The target is the bacterial PTS IIA-like nitrogen-regulatory protein PtsN.

Target sequence: MAFIDLIEPSVVQIPVRSKTKSEVLRELVDLLDKAGKLISADKALSALLDREAKGSTGLEEGIAVPHAKCDAVDQLTVAIGIAPDGIDFQAMDGKPSNLFFLLLAPPEQAGQHIEALSEIAKLTRSKSFCRLLLASQTPEEVVELFQEE

Starting nanobody, numbered sequentially rather than by an antibody scheme: QVQLVESGGGLVQAGGSLRLSCAASGFTSRLTLIAWFRRAPGKEREFVAAILEIFNDPYYTDSVKGRFTISRDHAKNTVSLQMNSLRPEDTAVYYCARSDSNRVSIGEGYFDYWGQGTRVTVSA

Predicted structure:
Amino acid sequence: MAFIDLIEPSVVQIPVRSKTKSEVLRELVDLLDKAGKLISADKALSALLDREAKGSTGLEEGIAVPHAKCDAVDQLTVAIGIAPDGIDFQAMDGKPSNLFFLLLAPPEQAGQHIEALSEIAKLTRSKSFCRLLLASQTPEEVVELFQEE
Amino acid sequence: QVQLVESGGGLVQAGGSLRLSCAASGFTSRLTLIAWFRRAPGKEREFVAAILEIFNDPYYTDSVKGRFTISRDHAKNTVSLQMNSLRPEDTAVYYCARSDSNRVSIGEGYFDYWGQGTRVTVSA
């Protein structure tokens, strides 16, 4: 199942309202829980926090890819958050993060997990694509940008 | 200019351990996979383990989970495969591989650069 096929309006948060790393993770987990994507919101959040403690998933130039493998999902699951004003996610370059790609996978789908992370990392190297995402005002606009591939 | 060089292969008894190393040169920092594959006598080359460079996240085929550990030494620009609890069926030539293509996956055809391989023999 390709990463792009998982993107629908219900898993897109615009704007992200949180101000700290742990709050952003909870906000996006709650979004997925409301969308019916999680077996357990508490386990998903714990797994994300545990993974984040091993090293920040905040990349350079405003991109963050919080991710974990856990039993809190039964398939590859994604949430997208857009924070135009930026949030301190303790990124590798010390700058605020604006685009959040949260990824969860069951442990047995590790291959699909690595492929999705690689696709996200590759897509986010396009400054023009990221600029269009950041300018989006609705979840539907975000979904449309991924469908133009 | 791009080179991948494996080392650490050898003969070991079942239950033993070996540590393979892969030195990479000629690469810039990129969002790539570095992987170990193996080819057993008379079989196709198969995926063993990979590490996604940017996040240092490891991935393993099912038959080696809990026994093998892939890790990266950022300072030495090397990737290692620690192989514990070795079994005769782990006997193979082990290859280091690196993706530099626009499509990243754990399939053999997605890797652009390959080492020459290092032989591992596990005796009963």

The structures and binding effects described here are plausible, but all are computed and none is measured.

The first variant carries L31E, S101Q and I106L, and is predicted to bind more tightly than the starting nanobody. In CDR3, I106 only grazes the target, whereas L106 rests against target I114 and E115 and makes a backbone hydrogen bond to E115. Q101 adds a backbone hydrogen bond to target K122, and binder R103 gains a salt bridge with target E119. These gains appear to outweigh the packing lost between CDR1 position 31 and target A121 and R125, and between binder S105 and target E115. No single mutation can be credited, and all three enter the working design.

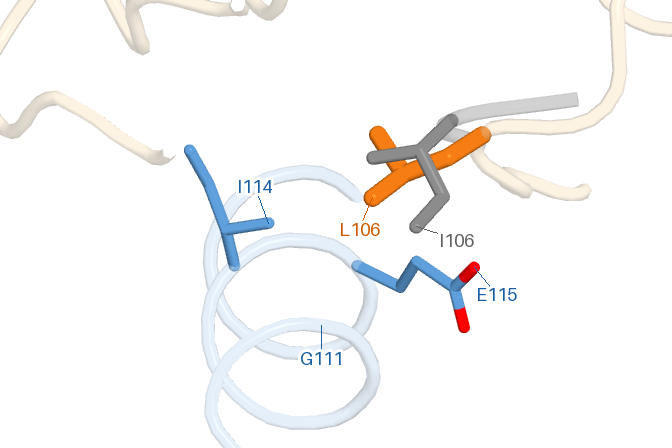
I106L beside target G111, I114 and E115, with the old side chain in gray, the new one in orange and target residues in blue. Here and below, any dashes link polar atoms that lie close in one sampled model; the text follows the consensus of the predictions, so the two can differ.

With T32R, Y59W and L106G, computed binding goes down sharply. Glycine has no side chain to lay against the target helix, and position 106 loses its hold on target I114 and E115. In CDR1, R32 gives up threonine's contact with target K122, possibly because like charges repel. In CDR2, W59 still meets target A110 and I114 but no longer G111. The binder's R103 salt bridge also disappears.

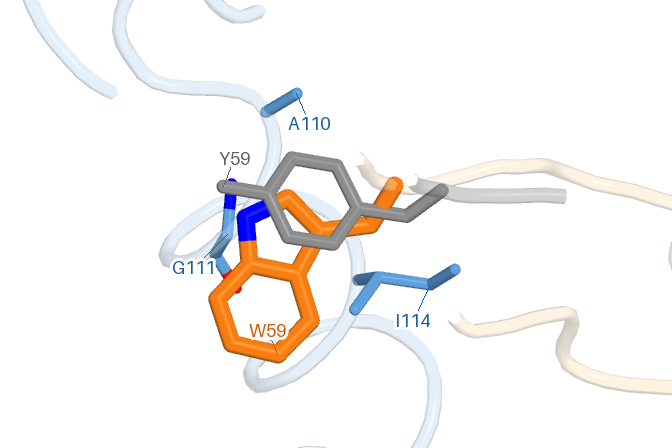
Y59W with target A110, G111 and I114.

Combining T32Y, S105N and L106I leaves predicted binding about the same, so the working design stays as it is. Y32 preserves the contact with target K122, and N105 picks up target G111. Back at isoleucine, position 106 loses its close packing and backbone hydrogen bond, and binder R103 loses its salt bridge. The gains and losses may cancel.

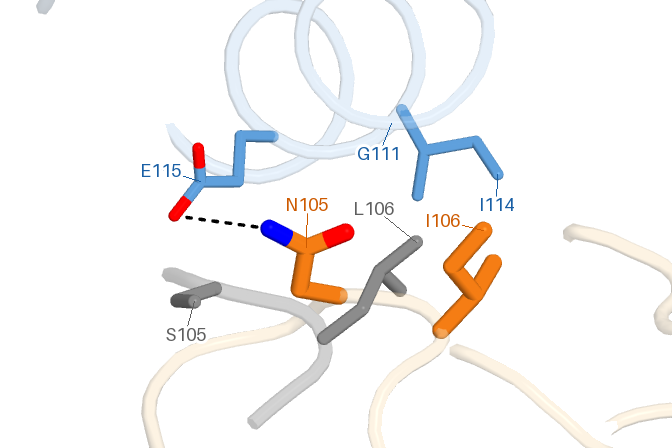
L106I and S105N near target G111, I114 and E115.

The variant with I54M, Y59A and V104R is predicted to bind more weakly. Binder V104 sits against target E115, S118, E119 and K122, but arginine finds no lasting contact there despite the nearby glutamates. A59 loses target G111, and the binder's F55 hydrogen bond to target R51 and its R103 salt bridge are both gone. New contacts, including M54 with target A121 and a salt bridge from binder E31 to target R125, apparently do not compensate.

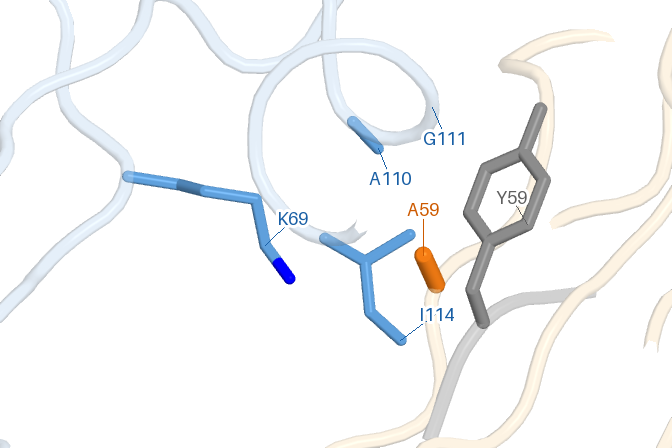
Y59A with target K69, A110, G111 and I114.

Together, I54L, F55Y and S105Q are expected to reduce affinity greatly. F55 in CDR2 lies among target T57, L59, V65 and H67. Tyrosine loses T57 while reaching target L117 and hydrogen bonding to its backbone. L54 adds target A121, and position 105 remains peripheral. The contacts do not readily explain so large a drop, though placing a hydroxyl in a largely nonpolar site may carry a cost.

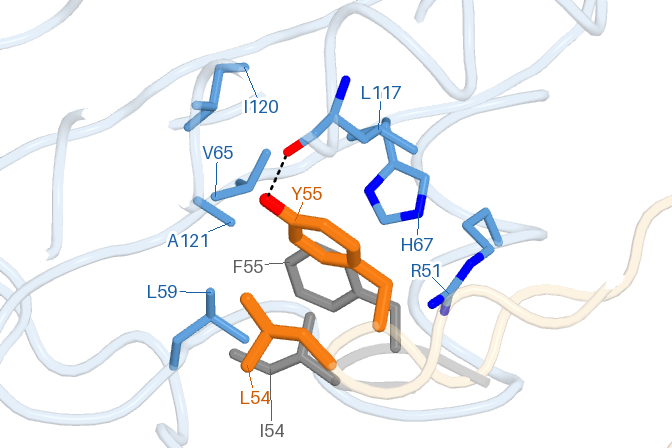
F55Y and I54L among target R51, L59, V65, H67, L117 and A121.

The set L52F, S105V and L106F is computed to be strongly unfavorable. In CDR2, F52 meets the same target residues as leucine (I114, L117 and S118), so any penalty there might come from crowding. F106 keeps target I114 but loses the packing and backbone hydrogen bond with E115, suggesting that a ring fits this spot less well. V105 makes no stable contact, and the binder trades its R103 salt bridge for one between E31 and target R125.

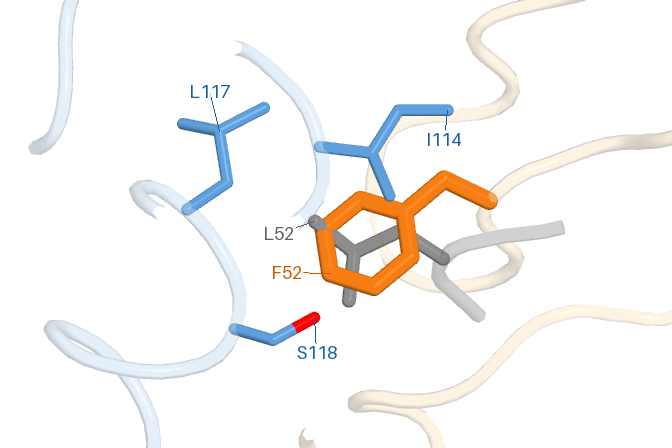
L52F against target I114, L117 and S118.

A variant bearing L52N, Y59E and R103W is predicted to bind far more weakly. It cannot be placed reliably on the target, so its contacts are unknown. In the working design, L52 and Y59 cover the nonpolar surface around target I114, and R103 pairs with target E119. Putting polar groups on that surface while removing the positive charge is a plausible cause.

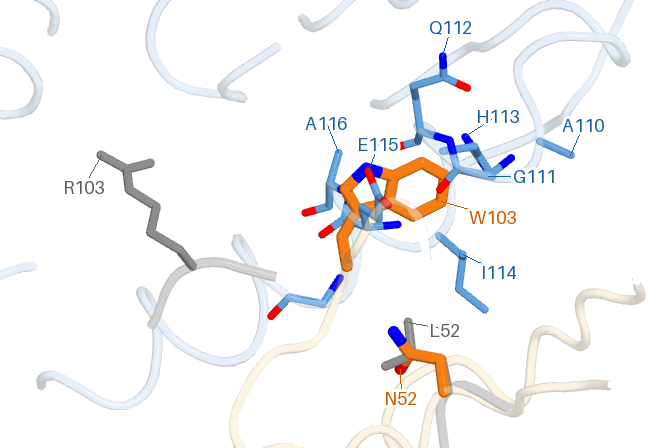
R103W and L52N, laid onto the working design's pose, with target residues A110 through A116 and S118.

When N102R, V104G and Y110G are introduced in CDR3, computed binding goes up. N102 only brushes target E119 and K122, while the longer arginine lies against target L123 and forms a salt bridge with target E149. G104 gives up valine's packing, so that packing is dispensable in this combination. Binder position 110 has no persistent contact before or after. Arginine offers the most visible gain, although the glycines may also help the loop adjust. All three mutations join the working design.

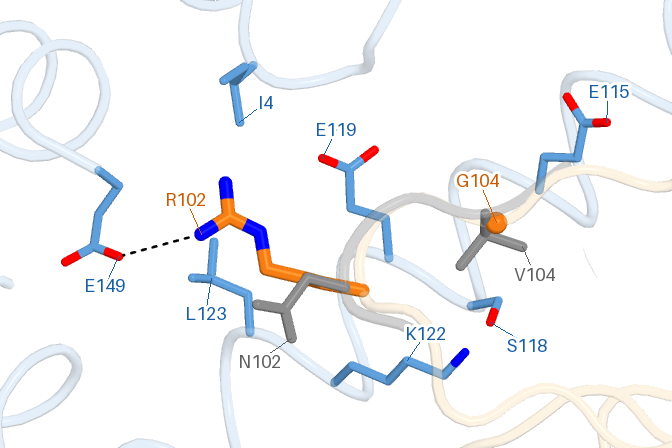
N102R and V104G with target E115, S118, E119, K122, L123 and E149.

On its own, R102P is expected to reduce affinity. Proline loses the contacts with target L123 and E149 and merely skims E119 and K122. Arginine's reach and charge probably matter here, and proline may also restrict the loop's backbone.

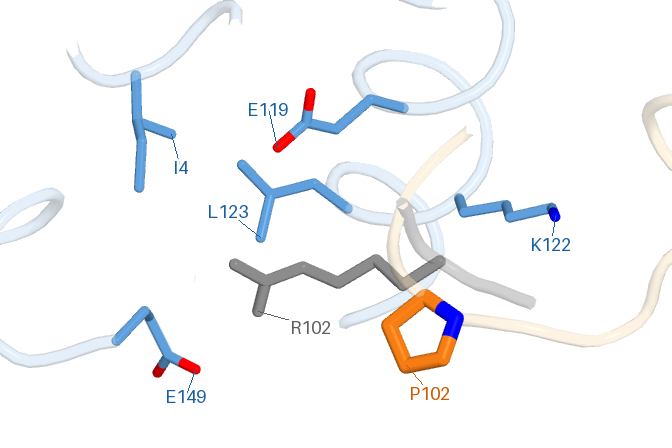
R102P near target E119, K122, L123 and E149.

R102W, at the same position, sends computed binding steeply down. Tryptophan finds no stable partner, and hydrogen bonds vanish from binder S29 to target R125 and from binder S99 to target K122. Size alone does not replace arginine, and the rigid ring seems to disturb both CDR1 and CDR3.

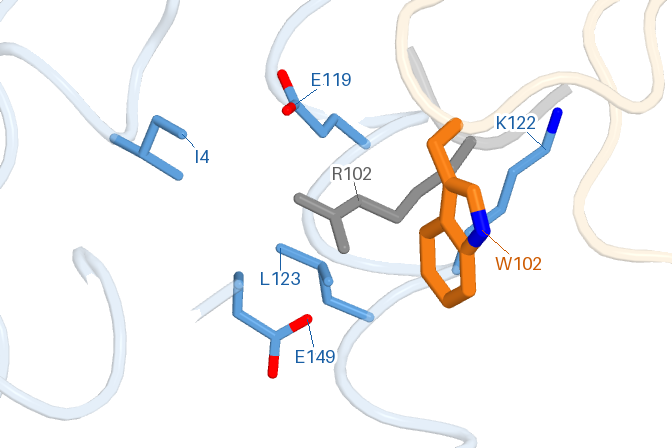
R102W near target E119, K122, L123 and E149.

The single mutation L106E is computed to be highly unfavorable. Leucine contacts target G111, I114 and E115, whereas glutamate holds none of them, and the nanobody shifts on the target. Binder Y59 moves from target G111 to K69 and H113, and binder S29 loses its hydrogen bond. A carboxylate probably suits neither the nonpolar I114 nor the negative E115 of the target.

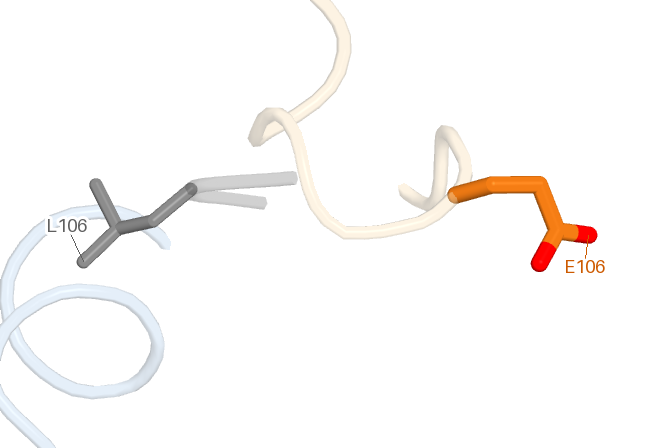
L106E, with the old binder laid onto the new pose and no target residue close enough to draw.

With E31F, I54M and Y59F, the nanobody is predicted to bind more weakly. In the current working design E31 lies against target A121 and R125, and phenylalanine exchanges R125 for target L59. M54 and F59 keep the partners of the residues they replace. Farther away, binder R102 loses target L123 and E149, and binder S99 loses its backbone hydrogen bond to target K122, so the cost may be indirect.

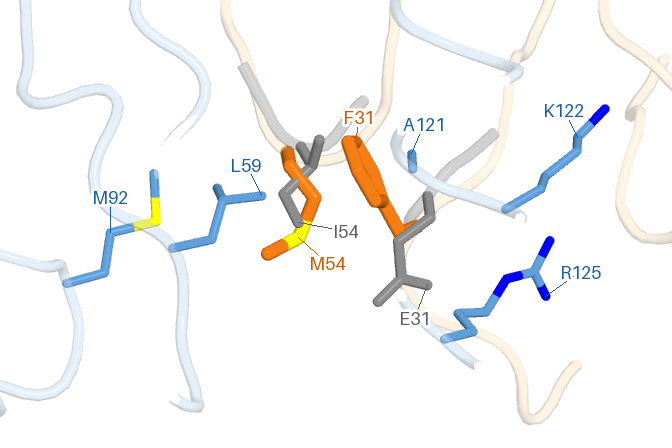
E31F and I54M with target L59, M92, A121, K122 and R125.

Computed binding goes down with F55Y, R103V and S105N. This time Y55 retains phenylalanine's packing and adds target M92, but it hydrogen bonds to the backbone of target T57 and drops the bond to R51. Binder positions 103 and 105 touch the target only lightly before and after, while R102 loses its salt bridge to target E149. Both variants containing F55Y fare worse, though neither isolates it.

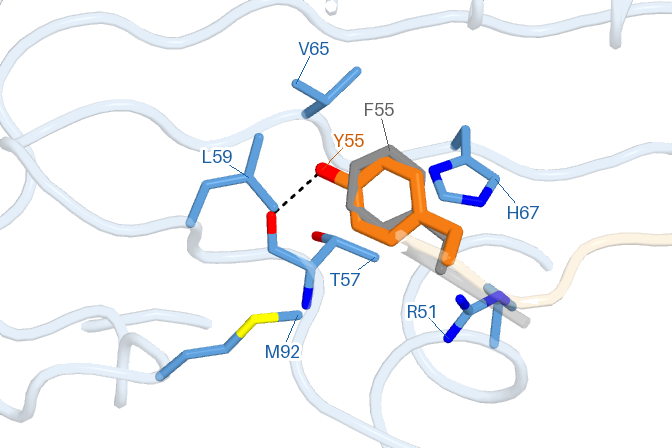
F55Y among target R51, T57, L59, V65, H67 and M92.

F55N alone is expected to reduce affinity severely, and no dependable bound arrangement emerges. Small, polar asparagine presumably cannot fill the space that the phenyl ring occupies among target T57, L59, V65 and H67. Since nothing else is mutated, this points to F55 as an anchor.

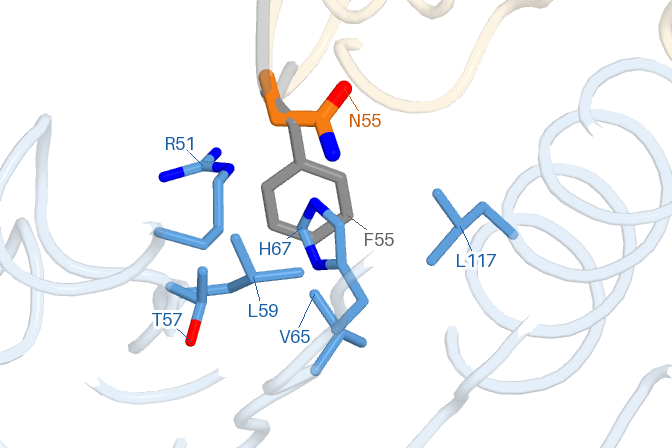
F55N with target R51, T57, L59, V65, H67 and L117.

The CDR2 mutation P58T is computed to be favorable and is carried into the working design. Like proline, threonine makes only glancing contact with target K69 and I114. The visible change is next door, where binder D57 gains packing against target L117. Releasing proline's backbone constraint may let the loop settle more closely.

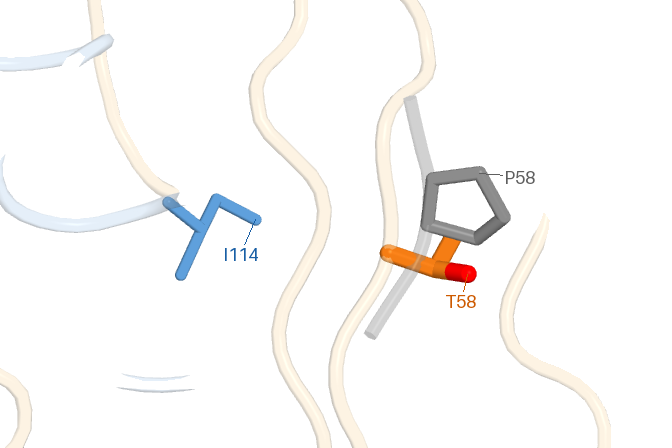
P58T beside target I114.

This variant is the best overall, and it is predicted to bind much more tightly than the starting nanobody. It carries L31E, P58T, S101Q, N102R, V104G, I106L and Y110G.

Final sequence: QVQLVESGGGLVQAGGSLRLSCAASGFTSRETLIAWFRRAPGKEREFVAAILEIFNDTYYTDSVKGRFTISRDHAKNTVSLQMNSLRPEDTAVYYCARSDQRRGSLGEGGFDYWGQGTRVTVSA

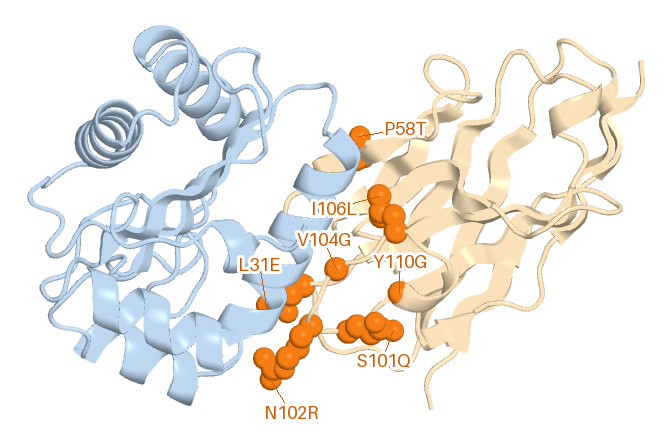
The final complex, with the target in pale blue, the binder in pale orange and side chains that differ from the start as orange spheres.

The predictions favor a binder that covers two largely nonpolar areas of PtsN with closely fitting side chains. Around target L59 and V65, they favor phenylalanine at binder position 55, flanked by I54 and by D57, which forms a salt bridge with target R51 and a hydrogen bond with target H67. Around target I114, they favor leucine at binder position 106, with L33, L52 and Y59 retained alongside it.

Polar contacts complete the modelled interface, with binder S99 and Q101 hydrogen bonding to target K122 and binder S29 to target R125. Arginine is preferred to proline or tryptophan at binder position 102, although its salt bridge is not among the final model's main contacts. Threonine is preferred to proline at 58.

The clearest binder mutations to avoid, each tested alone, are F55N, L106E, R102W and R102P. Combined variants also caution, less directly, against tyrosine at 55, glycine or phenylalanine at 106, and replacing L52 or Y59. Across these variants, the predictions favor keeping the nonpolar anchors intact while adjusting the loop residues around them.